# Reshaping a nanobody interface against a ribonucleotide reduction protein

The target is a protein involved in ribonucleotide reduction, from Bacillaceae.

Target sequence: MLLVYMTITGNVKDFIERVDMKSHEINPTNPFHEVSEDYIVVVPSYENMITEEVSDFIDYKGNREHLLGFASSGNLNFDDLYCVNAKELSAKYSKPLIFTFEYAGTDKDLENFKKEVNKIAVSPINV

Starting nanobody, numbered sequentially along the chain: QVKLQESGGGLVQPGESLTLSCAVSVRDLGKFWLGWYRQAPGKQREMVASIAPGDGTNYLDSVKGRFTVSRDNTKNTVKLQMNSLKPEDTAIYYCNASSHEDNRFYDYWGQGTQVTVSS

Predicted starting complex, target first:
Amino acid sequence: MLLVYMTITGNVKDFIERVDMKSHEINPTNPFHEVSEDYIVVVPSYENMITEEVSDFIDYKGNREHLLGFASSGNLNFDDLYCVNAKELSAKYSKPLIFTFEYAGTDKDLENFKKEVNKIAVSPINV
Amino acid sequence: QVKLQESGGGLVQPGESLTLSCAVSVRDLGKFWLGWYRQAPGKQREMVASIAPGDGTNYLDSVKGRFTVSRDNTKNTVKLQMNSLKPEDTAIYYCNASSHEDNRFYDYWGQGTQVTVSS
């Protein structure tokens, strides 16, 4: 399982580094990188342009066939902006938003994330 | 089990209005992120409008000023008022409700209602 991520404020990067799984950071100026394994996309909550770069990655070559789902950092104080990037991507690609965490996430969040990743890896779903 | 039921779709002329309604079978609608999505033939599903528990709203740029999302927590309904309809608004419109508990994200979809704006 590959974790593909994009980060703006560093919260997602901090989470990814602590999870210690194989990962790829989307380069916003060149998102066109082919992957050959199943992956989850991890994104920050609300930055507008990020969905474009993430979509460019997902739509590149065979990448869409390997997409299993999304996870999002968030801040519940954002209300209407809470996890909006991941919600839009989830709807666009019909893949589930499987996990949310506040800011950079706690150690418990890391343990729970690994469990949810294993579930979707065994039983992929569409939404 | 949360169920969503859309209604109010139909065939209209350009410039006309429609009101979509969604009945949501929950105890507390105010805890949900609620929204309307649409999918035209051959296109990917896109968010049209959303309303959050704190009443914050978001709109697709192409519908801003024409569409208004609202909710009624006593009737457990979400509405989309669609004014100045254009042929490019033709799509199946889906009601969506989502909630969050700890790390879990719960997402529920209606079956959709067709909106057709004649060209």

All structures and binding effects described here come from computation, and none has been measured.

## CDR2 and CDR3

Gly56Phe/Thr57Val/Phe105Leu is expected to be a much weaker binder than its parent, the starting nanobody. In the parent, the Gly56 backbone in CDR2 hydrogen-bonds to target Asp79, Thr57 grazes target Asp80, and Phe105 in CDR3 lies against target Lys87 and Leu97. The mutant cannot be placed reliably, so its own contacts are unknown.

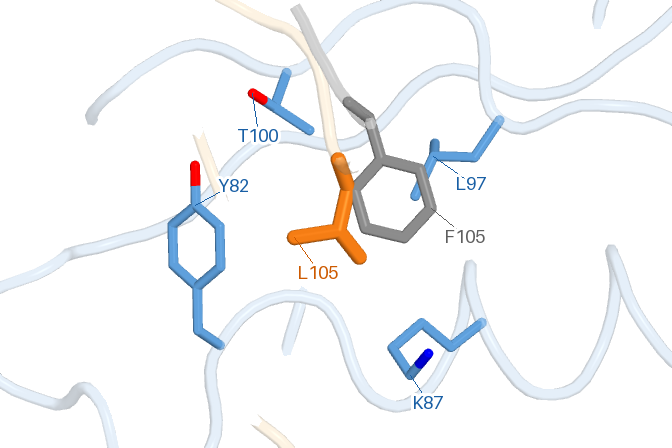
Phe105Leu, with the old side chain gray, the new one orange, and target Tyr82, Lys87, Leu97 and Thr100 blue. These views use one predicted model apiece and draw its polar contacts as dashes; the text counts only contacts that most of the models share.

Asp55Gln/Thr57Ser/Asp102Trp is predicted to weaken binding greatly. The original residues only brush target Asp79, Asp80 and Thr100, respectively, and the mutant has no dependable binding mode. Such marginal contacts do not explain the loss.

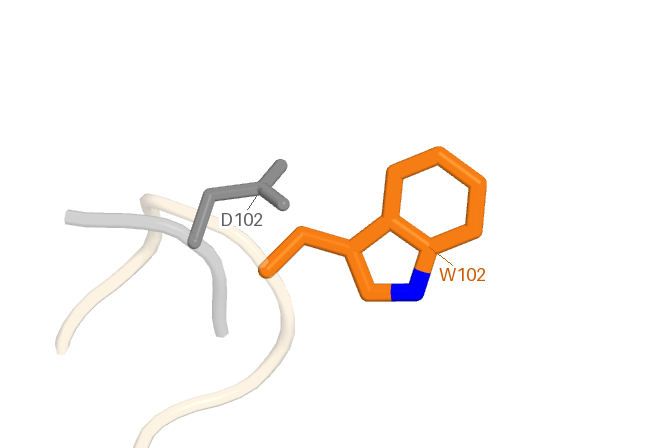
Asp102Trp, overlaid on the parent's pose.

With Asn58Gly/Asp102Thr/Phe105Met, the modelled interface deteriorates sharply. Binder Asn58 skims target Asp80, Leu81 and Val84, and binder Asp102 is similarly peripheral. Losing the Phe105 ring may matter more, but without a trustworthy mutant complex this remains a guess.

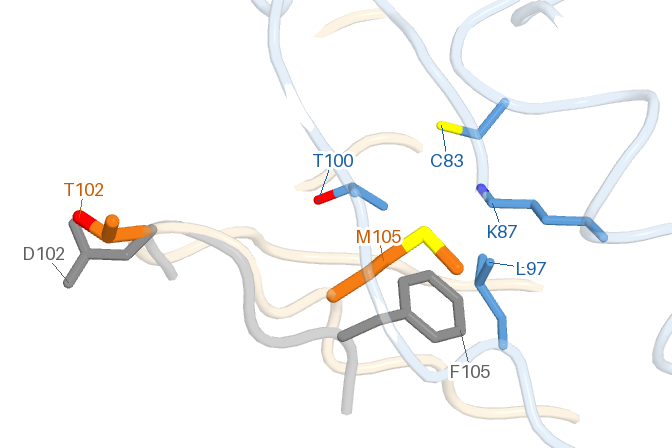
Phe105Met and Asp102Thr, with target Cys83, Lys87, Leu97 and Thr100.

Gly56Arg/Ser98Gln/Phe105Trp is computed to be highly unfavorable. It enlarges the glycine beside target Asp79 and two side chains near target Lys87, which binder Ser98 only just reaches. Crowding is plausible, although the mutant's orientation is too uncertain to show it.

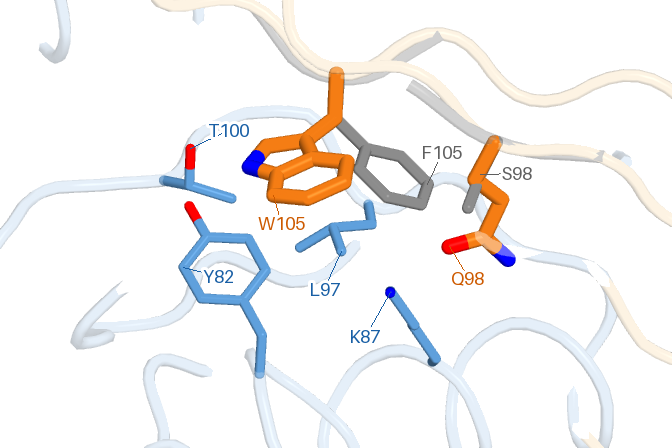
Phe105Trp and Ser98Gln on the parent's pose, with target Tyr82, Lys87, Leu97 and Thr100.

For Ala52Pro/Asp102Ala/Asn103Asp, the modelled interaction gets much weaker, and no reliable complex emerges. The parent's Ala52 rests against target Asp79 and Asp80, while its Asn103 touches target Phe99 and hydrogen-bonds to Thr100, Asp109 and Asn112. An aspartate there would lack the amide donor and might repel target Asp109.

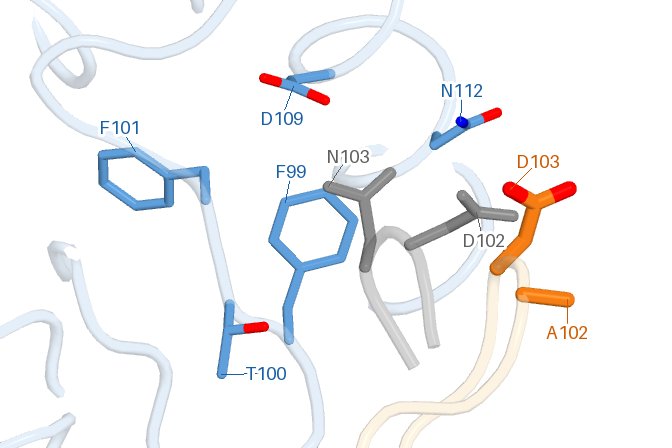
Asn103Asp and Asp102Ala on the parent's pose, with target Phe99, Thr100, Asp109 and Asn112.

Pro53Asp/Gly56Pro/Phe105Asp is predicted to weaken binding severely, leaving the binding mode unresolved. Judging from the parent, it would put one carboxylate near target Asp79 and another beside hydrophobic target Leu97. Proline would also constrain the binder backbone where Gly56 bonds to the target.

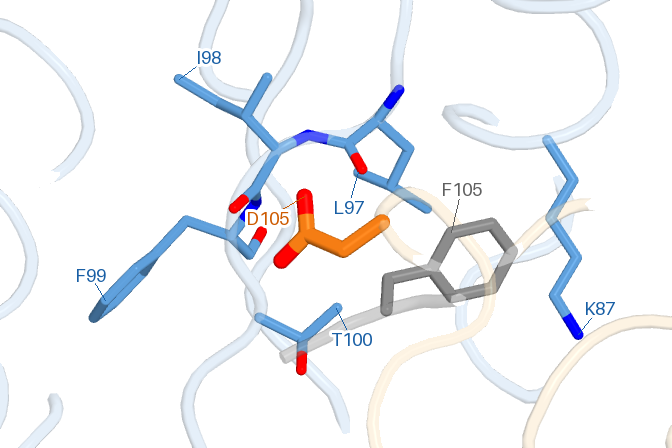
Phe105Asp on the parent's pose, with target Lys87 and Leu97 through Thr100.

## The patch around target Leu81, Val84 and Glu88

Asn58Tyr/His100Ser/Asp102Gly is expected to be a much stronger binder and becomes the parent. Where asparagine hardly reached, Tyr58 lays its ring against target Leu81 and Val84 and hydrogen-bonds to Glu88. Tyrosine suits such a hydrophobic patch with an acidic edge.

Binder Ser100 keeps histidine's hydrogen bonds to target Tyr82 and Thr100 without its packing, and Gly102 remains peripheral. Elsewhere, binder Met47 gains contact with target Lys87, while Gly56 loses its backbone bond. Tyr58 is the likeliest contributor, though its effect is not isolated.

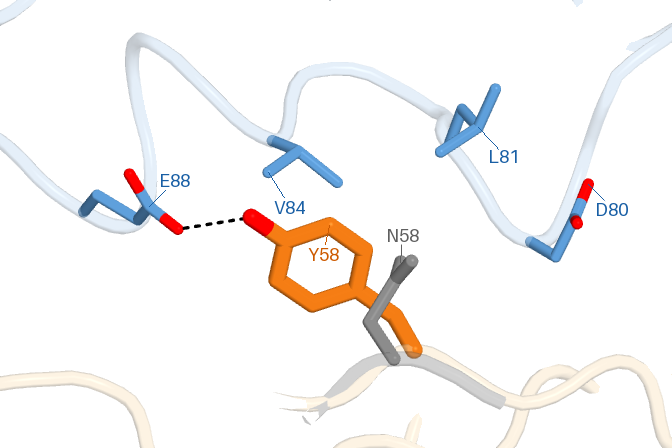
Asn58Tyr, with target Asp80, Leu81, Val84 and Glu88.

With Gly56Arg/Tyr58Leu/Gly102Arg, the modelled interface deteriorates badly. Arg56 forms salt bridges with target Asp79 and Asp80, but Leu58 retains only target Leu81, and Arg102 finds no lasting partner. Surface salt bridges compete with water and may be poor compensation for the tyrosine's contacts.

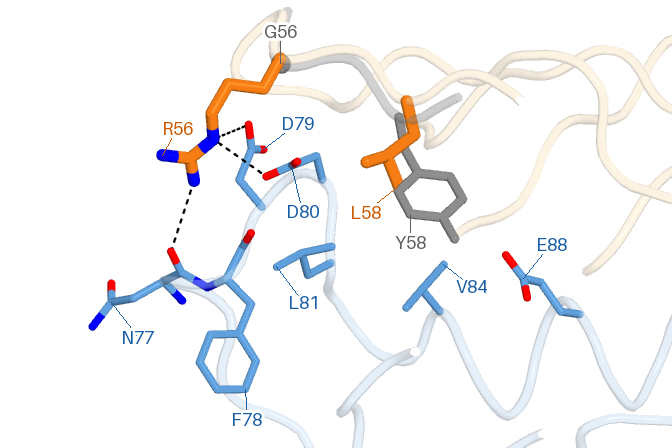
Tyr58Leu and Gly56Arg, with target Asp79, Asp80, Leu81, Val84 and Glu88.

## Target Lys87 and the Leu97 to Thr100 segment

Ser98Phe/Asn103Gly/Phe105Val is predicted to strengthen binding, and all three substitutions are carried forward. Phe98 reaches beyond the old serine to press against target Tyr82 and Lys87. Val105 leaves that lysine and lies along target Leu97, Ile98 and Phe99, making a main-chain hydrogen bond with Ile98. Gly103 gives up asparagine's side-chain contacts but keeps the backbone pairing with target Thr100.

Target Lys87 also gains a hydrogen bond with binder Asn96 and a salt bridge with binder Asp107, and the binder's Gly102 backbone bonds to target Asn112. Although binder Trp109 loses its packing, relocating the aromatic bulk seems to let CDR3 fit better.

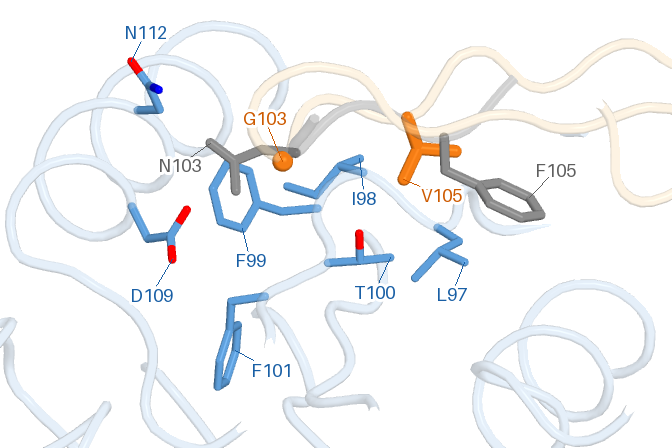
Asn103Gly and Phe105Val, with target Leu97 through Phe101, Asp109 and Asn112.

Tyr58Phe/Gly102Pro/Asp107Gly is computed to be strongly unfavorable. It removes the hydroxyl available to target Glu88 and the charge paired with target Lys87, and stiffens the backbone that bonds to target Asn112. Any of these could matter, and the mutant has no credible placement to inspect.

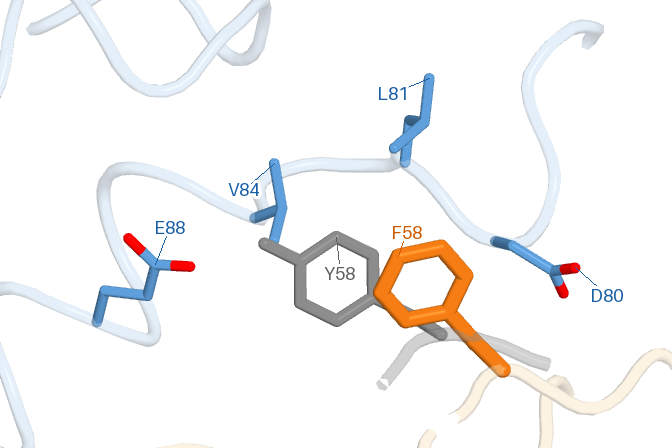
Tyr58Phe, with target Asp80, Leu81, Val84 and Glu88.

## The target loop bearing Leu76 and Tyr82

With Asp28Thr/Trp33Ile/Ser99Thr, the modelled interface improves, making this the new parent. Ile33 in CDR1 preserves tryptophan's packing against target Leu76 and Tyr82 but drops its hydrogen bond to the target Asp79 backbone. Thr99 now brushes target Leu76, and position 28 has no persistent contact before or after.

The gains appear mostly elsewhere: binder Pro53 meets target Leu76, binder Tyr58 reaches target Tyr46, and binder Arg45 pairs backbones with target Lys92. The smaller residue at 33 may allow closer seating.

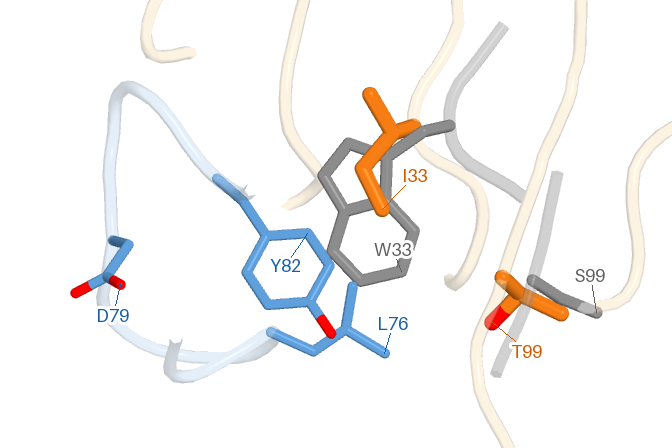
Trp33Ile and Ser99Thr, with target Leu76, Asp79 and Tyr82.

Ile33Phe/Phe98Asp/Ser100Arg is expected to be a far weaker binder. Phe33 loses target Leu76 and scarcely meets Tyr82. Asp98 trades packing against target Tyr82, Cys83 and Lys87 for a salt bridge to the lysine, while Arg100 touches target Tyr82 and Thr100 without serine's hydrogen bond. The nanobody shifts and loses the recent gains at Arg45, Pro53 and Tyr58, suggesting that the new charge pair cannot make up for a poorer fit.

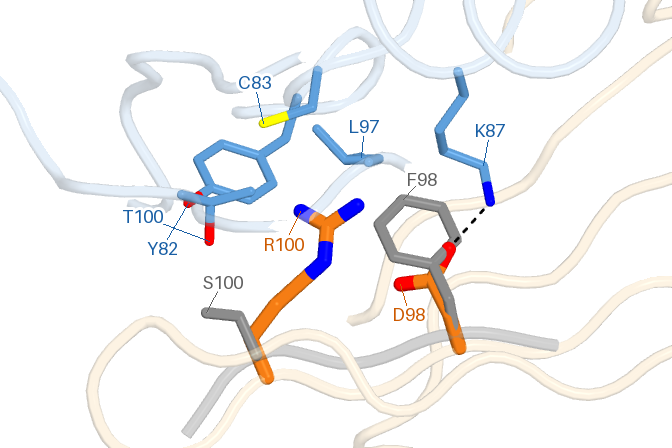
Ser100Arg and Phe98Asp, with target Tyr82, Cys83, Lys87, Leu97 and Thr100.

## The CDR3 tip and the CDR2 flank

For Gly56Leu/Gly103Asn/Val105Ile, the modelled interaction gets far weaker. Locally the contacts grow: Leu56 meets target Asp80 and Leu81, Ile105 adds target Thr100, and Asn103 recovers target Phe99, Asp109 and Asn112. However, position 103 loses its main-chain pairing with target Thr100, and binder Pro53 and Tyr58 part from target Leu76 and Tyr46, respectively. The added bulk may disturb the overall seating.

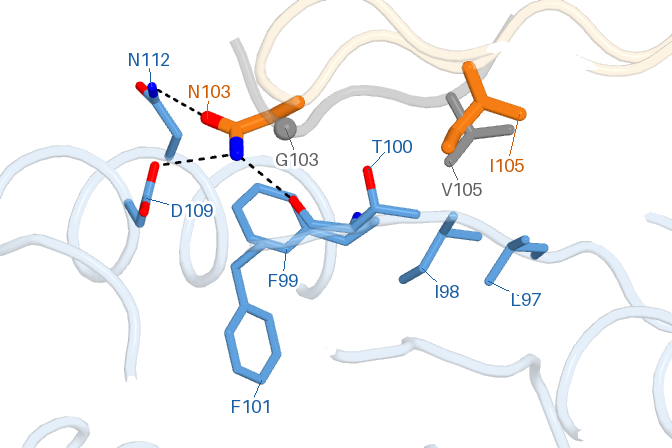
Val105Ile and Gly103Asn, with target Leu97 through Phe101, Asp109 and Asn112.

Ala52Tyr/Thr57Val/Gly103Tyr is computed to be unfavorable. Tyr52 exchanges target Asp80 for Leu81 and Tyr82, and Val57 stays marginal. Tyr103 keeps the backbone pairing while adding target Phe99, Asn112 and Glu116. Meanwhile, binder Tyr58 loses its packing against target Tyr46, Leu81 and Glu88, which may outweigh these additions.

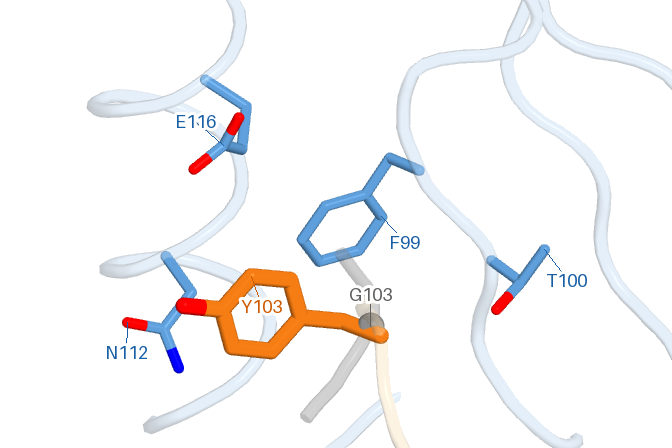
Gly103Tyr, with target Phe99, Thr100, Asn112 and Glu116.

Tyr58Asn/Ser100His/Gly103Asn is predicted to weaken binding greatly. His100 lies against target Tyr82, Cys83 and Thr100, and Asn103 regains its original hydrogen bonds, but Asn58 holds none of the tyrosine's contacts. The nanobody moves, and its Ile33 leaves target Leu76. Richer CDR3 contacts apparently cannot offset the vacated patch.

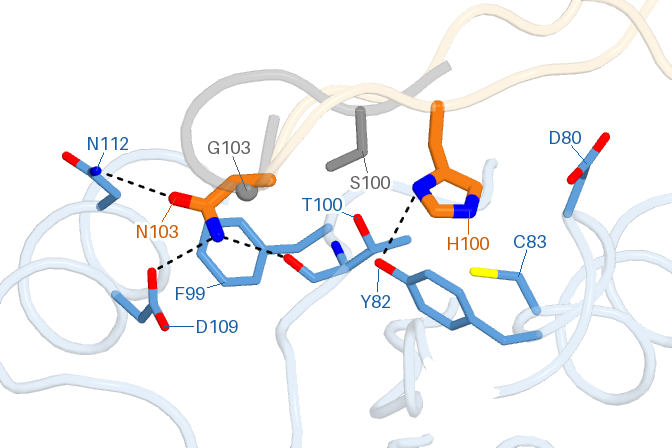
Gly103Asn and Ser100His, with target Tyr82, Cys83, Phe99, Thr100, Asp109 and Asn112.

With Pro53Leu/Tyr58Thr/Gly103Ser, the modelled interface deteriorates steeply. Ser103 keeps the backbone pairing and adds target Phe99, but Leu53 and Thr58 both disengage. Binder Ile33 also loses target Leu76, and binder Met47 loses target Val84, pointing to lost hydrophobic packing as a likely cause.

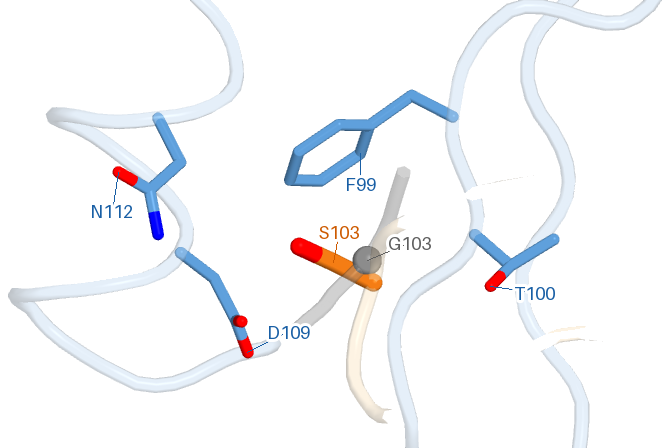
Gly103Ser, with target Phe99, Thr100, Asp109 and Asn112.

## Around target Asp80 and Cys83

Lys31Val/Ala52Asp/Phe98Tyr is expected to be a much weaker binder, with no well-defined position on the target. The parent's Lys31 only grazes target Leu76. Asp52 could repel target Asp80, and Tyr98 adds a hydroxyl where phenylalanine fits against target Tyr82, Cys83 and Lys87. These possible costs cannot be separated.

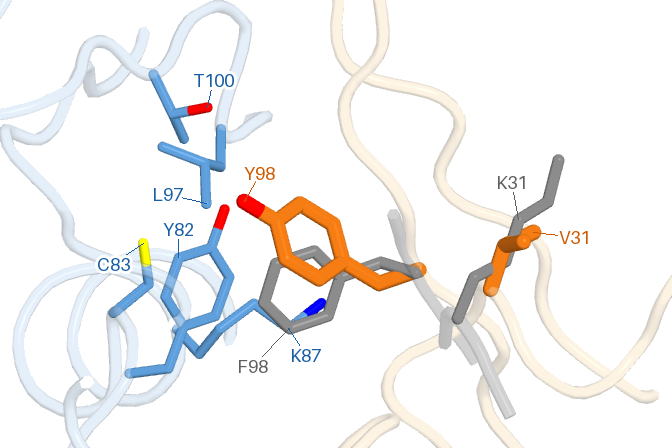
Phe98Tyr and Lys31Val, with target Tyr82, Cys83, Lys87, Leu97 and Thr100.

## The whole interface

The best design carries Asp28Thr/Trp33Ile/Asn58Tyr/Ser98Phe/Ser99Thr/His100Ser/Asp102Gly/Asn103Gly/Phe105Val. Its interface is modelled with confidence, and it is expected to bind much more strongly than the starting nanobody.

Final sequence: QVKLQESGGGLVQPGESLTLSCAVSVRTLGKFILGWYRQAPGKQREMVASIAPGDGTYYLDSVKGRFTVSRDNTKNTVKLQMNSLKPEDTAIYYCNAFTSEGGRVYDYWGQGTQVTVSS

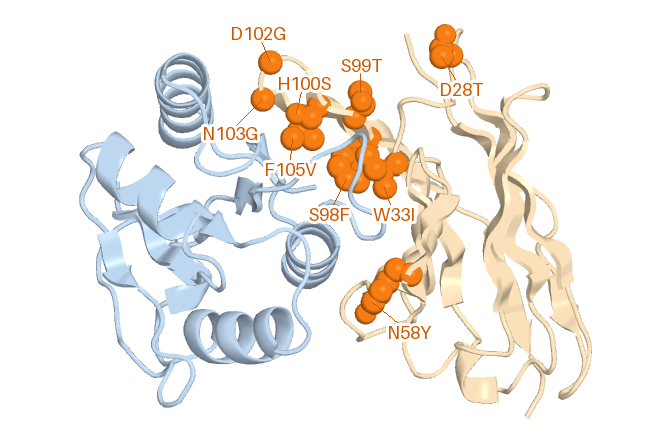
The final complex, with the target pale blue, the binder pale orange and the substituted side chains as orange spheres.

Because the substitutions come in groups, preferences at single positions are inferences. The predictions most consistently favor tyrosine at binder position 58, covering target Tyr46, Leu81 and Val84 and bonding to Glu88. They also favor binder Phe98 against target Tyr82, Cys83 and Lys87, and compact hydrophobic residues, Ile33 and Pro53, against target Leu76.

Along target Leu97 to Thr100, the preference is for small binder residues: Ser100, Gly102, Gly103 and Val105, with the backbone at 103 bonded to the target strand. Binder Asn96 and Asp107 supply polar partners for target Lys87. The nanobody framework contributes too, with Tyr37, Gln44, Arg45 and Met47 lining the target helix from Val84 to Lys92.

The predictions disfavor combinations that replace binder Tyr58 or Phe98, or enlarge Ala52, Gly56 or Gly103. Extra salt bridges and local contacts appear to be a poor trade when they cost hydrophobic packing elsewhere.